# Tuning a minibinder against a ComF family protein

The target, a ComF family protein: MPGTSDTAVICDDCLSLGRPWYRGRAPVRYAGVARKLVLGLKHGDRHEIVDLAADWMVNARPPDLPDDALVVPVPLHFSRLVTRRYNQSALLAQAIAQRLDLEFCPEVLMRSKRTTSLDGKSRDARFAEVTGAISVRPGKEGRLRDRNILLIDDVMTSGATLAACAVVCHSAQCREIFVTVLARVAKEA

The starting minibinder, 63 residues long: MMTPSERQDALIKREERRNKDPRVTRRLRRVRRFIDLAEKAGSPEAEKIFAYQEARAREEERQ

Backbone model:
């Protein structure tokens, strides 16, 4: 089966240049099959969907990912629907860590509850929401110190959540930050 | 008094003058972006990030 033009691997420069992390990769754009995978992850209980997505992400991973990287999921927040405790990025991160024989470190990054619509402060409020939405779980800062980090998420849009995770990891004195997401949304200006 | 971003810029220039491994200055430039994001958010993390980078650069200079 040809990968079709729709399934071409997104080049690492497109996800890395101008980003606050060393290298980012994604196997697919958020369209077609990738969108179906992301939606299937949200409904849970789909081990085969997690396995398929993890296989794709492992195959597309940064080629220079260190053998001692710590696999860290981006915390998810279902702001619109507080449906459940499923963290799709944690499921993906666990599966990826197992495949690569890397240490899996869930629950080191957590999302603060930021539910307010901040009236009037569109520009500064967006930066504050990004940075204020992510923190290191108290007492876990040492897990990140001097570690190369592989951040895992299911979908990347603007990269703001990933950037907030990366800032927190660097303030915890990590070494380098790598990123792998399942799908990238076509960019909005 | 200089901001953490301005101090990171000075650190980058110092490392460039020393003709060190270009991988070091590329890393410092990526970290500059983290510092910028933290400063724009008003976060005290910008200072912590810079302090670690300065300490790391001094340690690398000794060896």
């Amino acid at each position: 089966m040809p990968g079709t033009s729709d399934t071409a691997v997104i080049c690492d420069d497109c996800l890395s240049l101008g980003r606050p992390w060393y290298r980012g990769r994604a196997p697919v754009r958020y369209a077609g099959v990738a969108r179906k995978l992301v939606l299937g992850l949200k409904h849970g209980d789909r081990h085969e969907i997690v396995d398929l997505a993890a296989d794709w992400m492992v195959n597309a991973r940064p080629p220079d990912l260190p053998d001692d990287a710590l696999v860290v999921p981006v915390p998810l927040h279902f702001s619109r629907l507080v449906t459940r405790r499923y963290n799709q990025s944690a499921l993906l991160a666990q599966a990826i860590a197992q495949r690569l024989d890397l240490e899996f470190c869930p629950e080191v990054l957590m999302r603060s509850k930021r539910t307010t619509s901040l009236d009037g402060k569109s520009r500064d409020a967006r930066f504050a929401e990004v940075t204020g939405a992510i923190s290191v779980r108290p007492g876990k800062e040492g897990r990140l110190r001097d570690r190369n980090i592989l951040l895992i998420d299911d979908v990347m849009t603007s990269g703001a959540t990933l950037a907030a995770c990366a800032v927190v990891c660097h303030s915890a004195q990590c070494r380098e930050i790598f990123v792998t997401v399942l799908a990238r949304v076509a960019k909005e200006a | 008094m200089m901001t953490p971003s301005e101090r990171q810029d000075a650190l980058i220039k110092r490392e460039e003058r020393r003709n060190k491994d270009p991988r070091v200055t590329r890393r410092l430039r990526r970290v500059r972006r983290f510092i910028d994001l933290a400063e724009k958010a008003g976060s005290p993390e910008a200072e912590k990030i810079f302090a670690y980078q300065e300490a790391r650069a001094r340690e690398e200079e000794r060896q």

The site combines a target loop, G18 to Y22, with helical surfaces around F127 and V167 and a stretch running from H170 to E176. The binder meets it with helices 2 and 3. Every structure and binding outcome described here is computed, not measured. Each mutant is built on the current lead, meaning the best design so far, and compared with it.

## Helix 2 and the middle of the site

The first mutant changes R to F at position 30 and A to G at position 38. Here's what the pair does to this binder: it lowers predicted affinity. Binder R30 lies against target Y22 and forms a salt bridge with target E176, while binder A38 only grazes target V167. The mutant cannot be placed reliably, but phenylalanine cannot keep a salt bridge, and glycine tends to loosen helices.

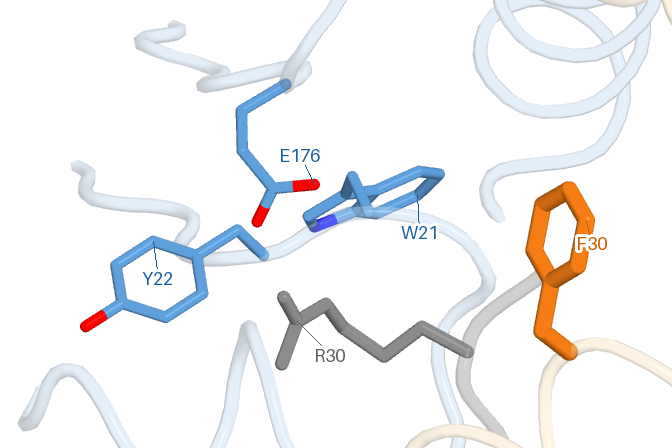
R to F at position 30, overlaid on the earlier pose, with the old side chain gray, the new one orange and target W21, Y22 and E176 blue. Each close-up shows one of several predicted models, with close polar atoms joined by dashes; some don't hold up in repeat predictions, and the text doesn't count them.

Changing F to Q at position 34 and E to N at position 45 likely disfavors complex formation. Binder F34 sits among target P20, A166, V167, H170 and I177, and binder E45 hydrogen-bonds to target S171. No trustworthy complex emerges. Glutamine may suit that largely nonpolar patch poorly, or the shorter asparagine may miss the serine.

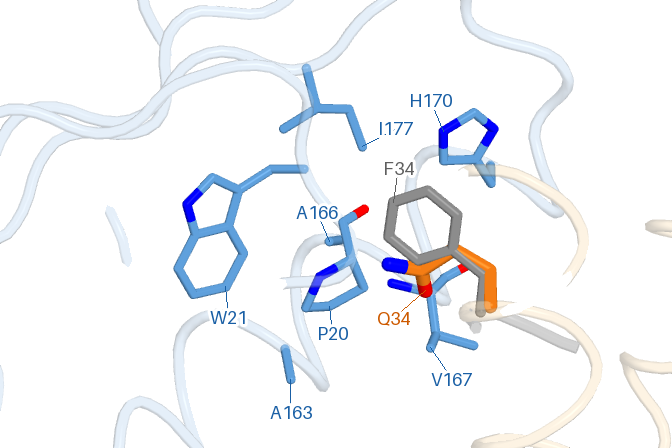
F to Q at position 34, overlaid on the earlier pose, with target P20, V167 and H170.

The next mutant changes F to S at position 34 and Y to W at position 52. Put simply, it is predicted to stick far more tightly. Binder S34 touches less of the target than F34 did, but stays against V167 and H170 and adds a hydrogen bond to the histidine. Binder W52 keeps the contact with target Q173 and loses tyrosine's hydrogen bond to target D146.

Binder R27, R30 and R33 also gain contacts with target E176, W21 and R19, respectively. Removing the phenyl ring may let helix 2 settle more snugly, though neither change is tested alone. This mutant becomes the current lead.

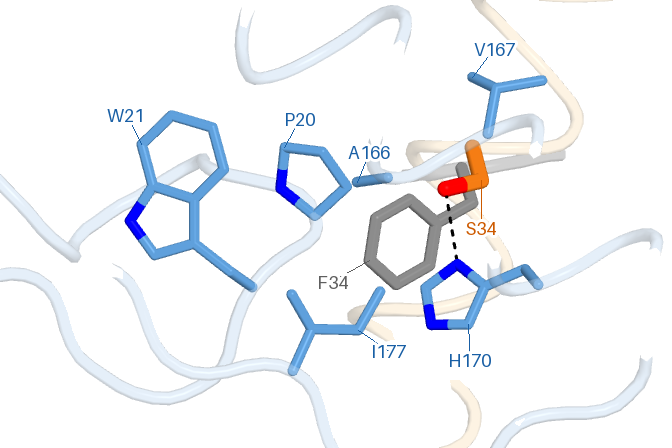
F to S at position 34, with target P20, V167 and H170.

If V to K at position 31 and I to V at position 49 are made, the binder is expected to bind far worse. Both positions still touch target H170, and position 49 still touches target S171, so lost partners do not explain the drop. Lysine may be costly to bury, and binder R56 now lies near the like-charged target R175.

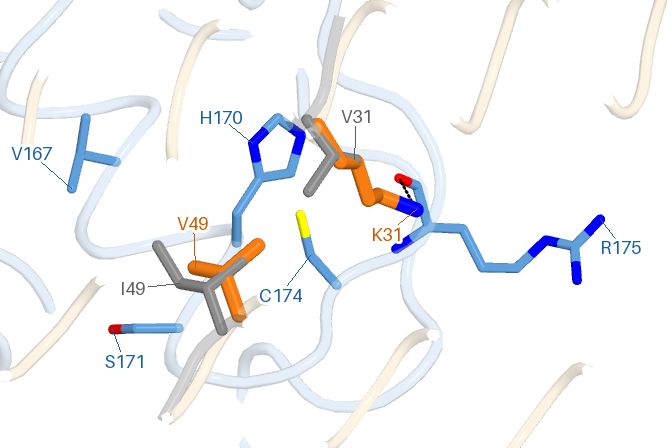
V to K at position 31 and I to V at position 49, with target H170, S171 and R175.

## The rim of the interface

In the mutant with R to Y at position 27 and E to Y at position 45, predicted recognition of the target is far poorer than in the current lead. Binder R27 rests on target E176, and binder E45 hydrogen-bonds to target S171. The mutant's placement is uncertain, but rigid rings may fit badly where flexible, charged side chains sat.

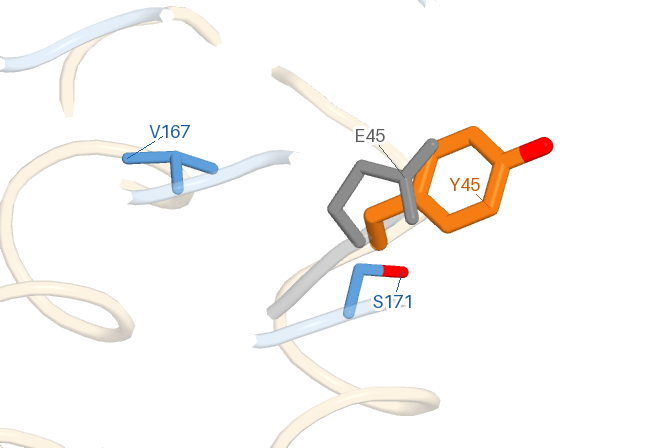
E to Y at position 45, overlaid on the earlier pose, with target V167 and S171.

R to I at position 33 and S to L at position 43, when placed in the current lead, shift modelled binding favorably. Binder I33 still covers target G18, R19 and P20, without arginine's hydrogen bond to the G18 backbone. In the binder's loop, L43 reaches target T131, whereas serine had no lasting partner. This added packing may outweigh the lost hydrogen bonds, which include the one from binder E45 to target S171. Both changes are carried forward.

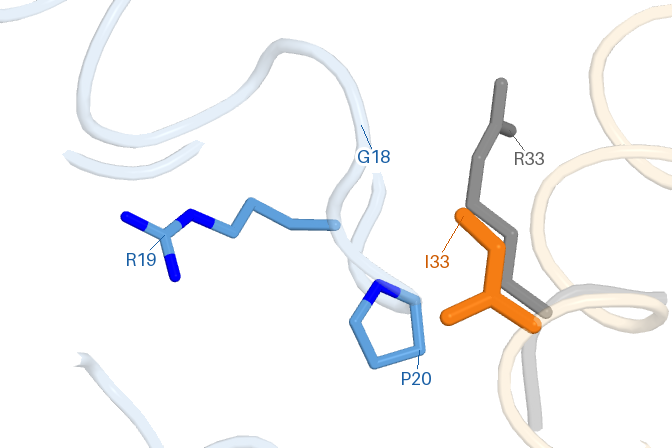
R to I at position 33, with target G18, R19 and P20.

## Along the target's helices

Here's what S to I at position 34 and L to I at position 37 do together: they sharply lower predicted affinity. Binder I34 gains target P20 but loses the hydrogen bond to H170. Binder I37 keeps target F127 and V167 and adds T131. Meanwhile, binder R30, V31 and I33 lose touch with target P20, H170 and R19, respectively. Branching close to the backbone may nudge helix 2 out of its seat.

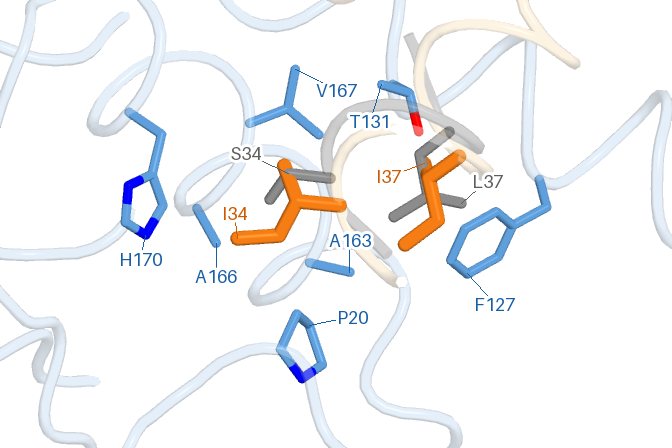
S to I at position 34 and L to I at position 37, with target P20, F127, V167 and H170.

Changing K to Y at position 40 and W to T at position 52 likely disfavors complex formation. Binder Y40 lies against target D124, A125 and A128 but gives up lysine's salt bridge to D124. Binder T52 adds a hydrogen bond to target Q173, and binder R56 gains polar contacts with target D146, Q173 and C174. These gains apparently fail to repay the loss of the salt bridge, the large ring, or both.

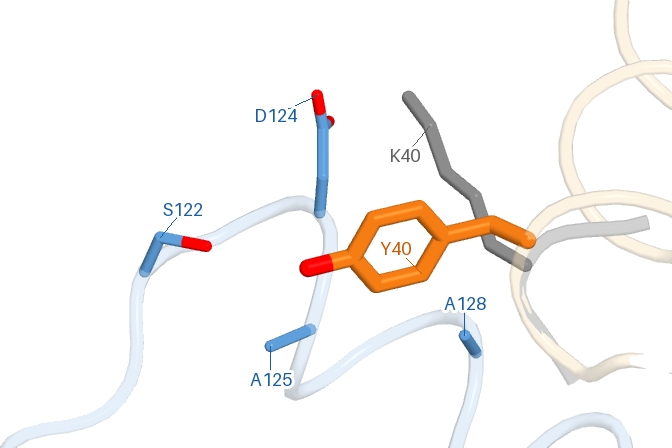
K to Y at position 40, with target D124, A125 and A128.

Put simply, L to T at position 37 with R to D at position 56 is predicted to leave the binder sticking about as before. Binder T37 keeps target V167 and trades F127 for T131. Binder R56 only brushes target C174 and R175, and its replacement finds no stable partner. The salt bridge from binder K40 to target D124 also disappears, which suggests it is not essential. The current lead stays.

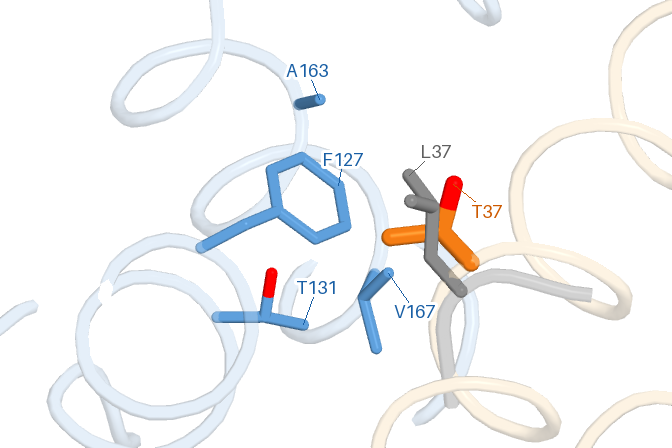
L to T at position 37, with target F127, T131 and V167.

## Between the target's P20 loop and H170

If I to R at position 33 and W to F at position 52 are made, the binder is expected to bind about equally well. Binder R33 regains its hydrogen bond to the target G18 backbone, and binder F52 rests on target Q173 as tryptophan did. This hints that binder L43 drove the earlier gain, although the two present changes could offset each other. Neither is kept.

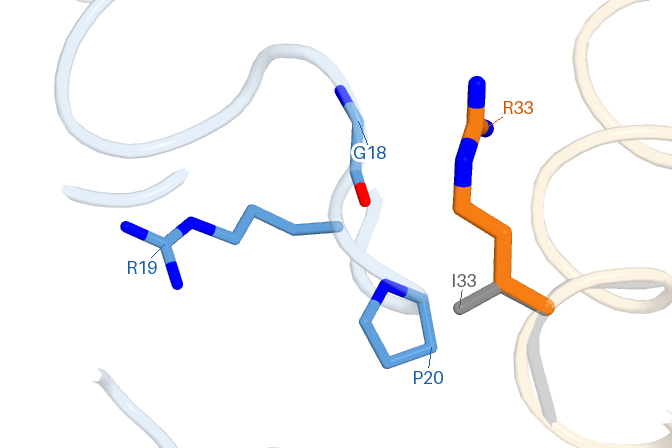
I to R at position 33, with target G18, R19 and P20.

In the mutant with I to L at position 33 and L to Y at position 37, computed recognition roughly equals that of the current lead. Binder L33 covers the same loop residues. Binder Y37 adds target P20 and A163 to F127 and V167, while binder R30 loses target W21. There seems to be room for a ring here, but no net reward, and the lead stands.

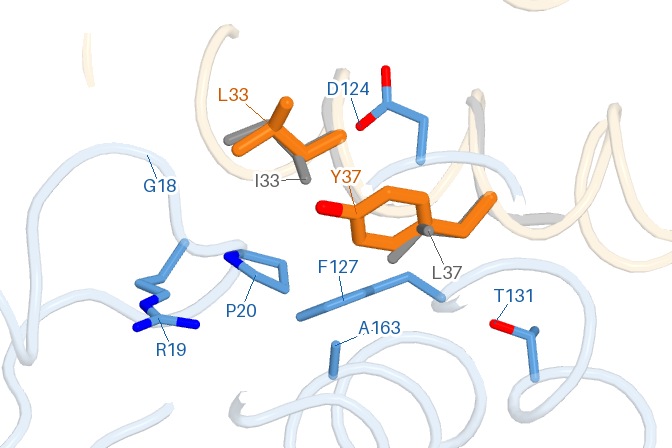
I to L at position 33 and L to Y at position 37, with target P20, F127 and A163.

S to F at position 34 and W to F at position 52, when placed in the current lead, shift predicted binding very unfavorably. No reliable complex is available to inspect, but phenylalanine cannot make serine's hydrogen bond to target H170. Because binder F52 is tolerated in an earlier mutant, the bulky ring at position 34 is the likelier cause.

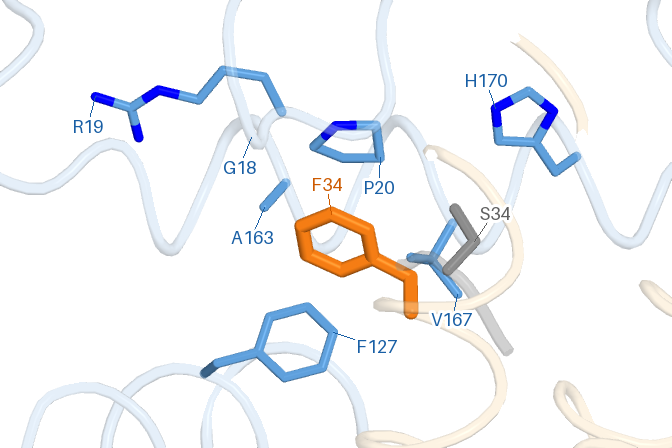
S to F at position 34, overlaid on the earlier pose, with target P20, V167 and H170.

Here's what I to V at position 33 and I to L at position 49 do: they leave predicted affinity about unchanged. The shorter binder V33 loses target G18 but holds R19 and P20, and binder L49 keeps target H170 and S171. Binder R27 gains a salt bridge to target E176, and binder W52 reaches target H170, without evident benefit. Neither change is carried forward.

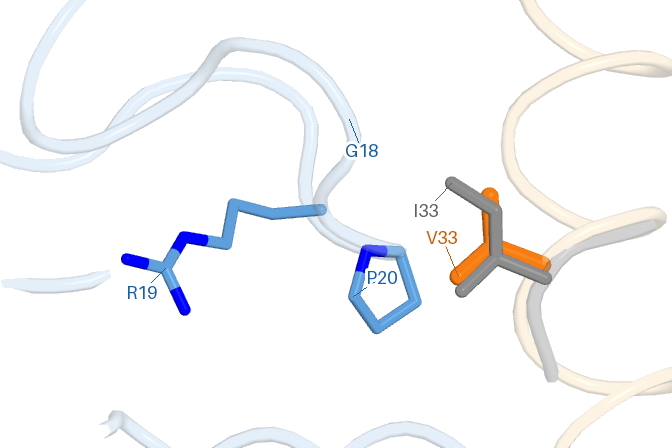
I to V at position 33, with target G18, R19 and P20.

Changing T to I at position 25 and S to D at position 34 is predicted to strongly disfavor complex formation. Binder T25 has no persistent target contact, whereas binder S34 sits against target V167 and H170. The mutant's binding mode is unresolved, but burying aspartate's charge beside a valine is a plausible penalty.

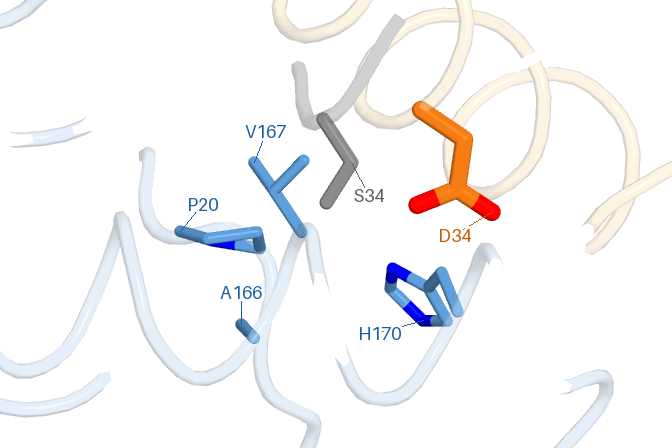
S to D at position 34, overlaid on the earlier pose, with target P20, V167 and H170.

Put simply, R to S at position 30 with R to I at position 56 is expected to make the binder stick far less tightly. Binder R30 stretches across target P20, W21 and Y22 and pairs with E176, and serine has neither the reach nor the charge to do so. The mutant has no dependable placement, but the marginal contacts of binder R56 make position 30 the stronger suspect.

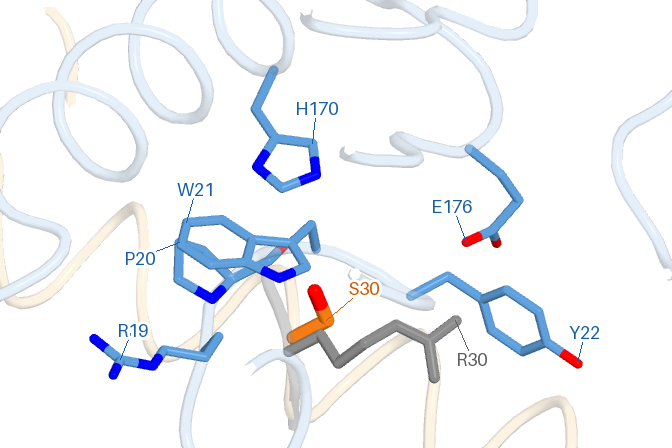
R to S at position 30, overlaid on the earlier pose, with target P20, W21, Y22 and E176.

## The whole interface

The best design carries R to I at position 33, F to S at position 34, S to L at position 43 and Y to W at position 52. It is predicted to bind far better than the start, with a confidently modelled interface.

Its sequence: MMTPSERQDALIKREERRNKDPRVTRRLRRVRISIDLAEKAGLPEAEKIFAWQEARAREEERQ

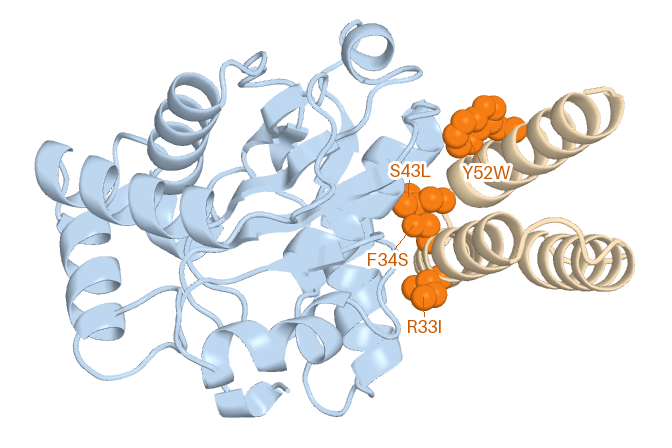
The final complex, with the target pale blue, the binder pale orange and the changed side chains as orange spheres.

Because the changes come in pairs, preferences at single positions are inferences. The predictions most clearly favor a small, neutral hydrogen-bonding residue, serine, at binder position 34, facing target V167 and H170. They also favor a long, positive side chain at position 30, spanning the target's P20 loop and E176. Around these, they favor nonpolar residues at positions 31 and 49 against target H170, leucine at 43 against target T131, and an aromatic ring at 52 against target Q173.

Binder positions 33 and 37 accept varied side chains, while R27, K40 and E45 are safest kept. The predictions argue against bulk or charge at position 34, a lysine at 31 and a short residue at 30. Extra local contacts do not guarantee better predicted binding, especially when the rest of helix 2 loses its hold.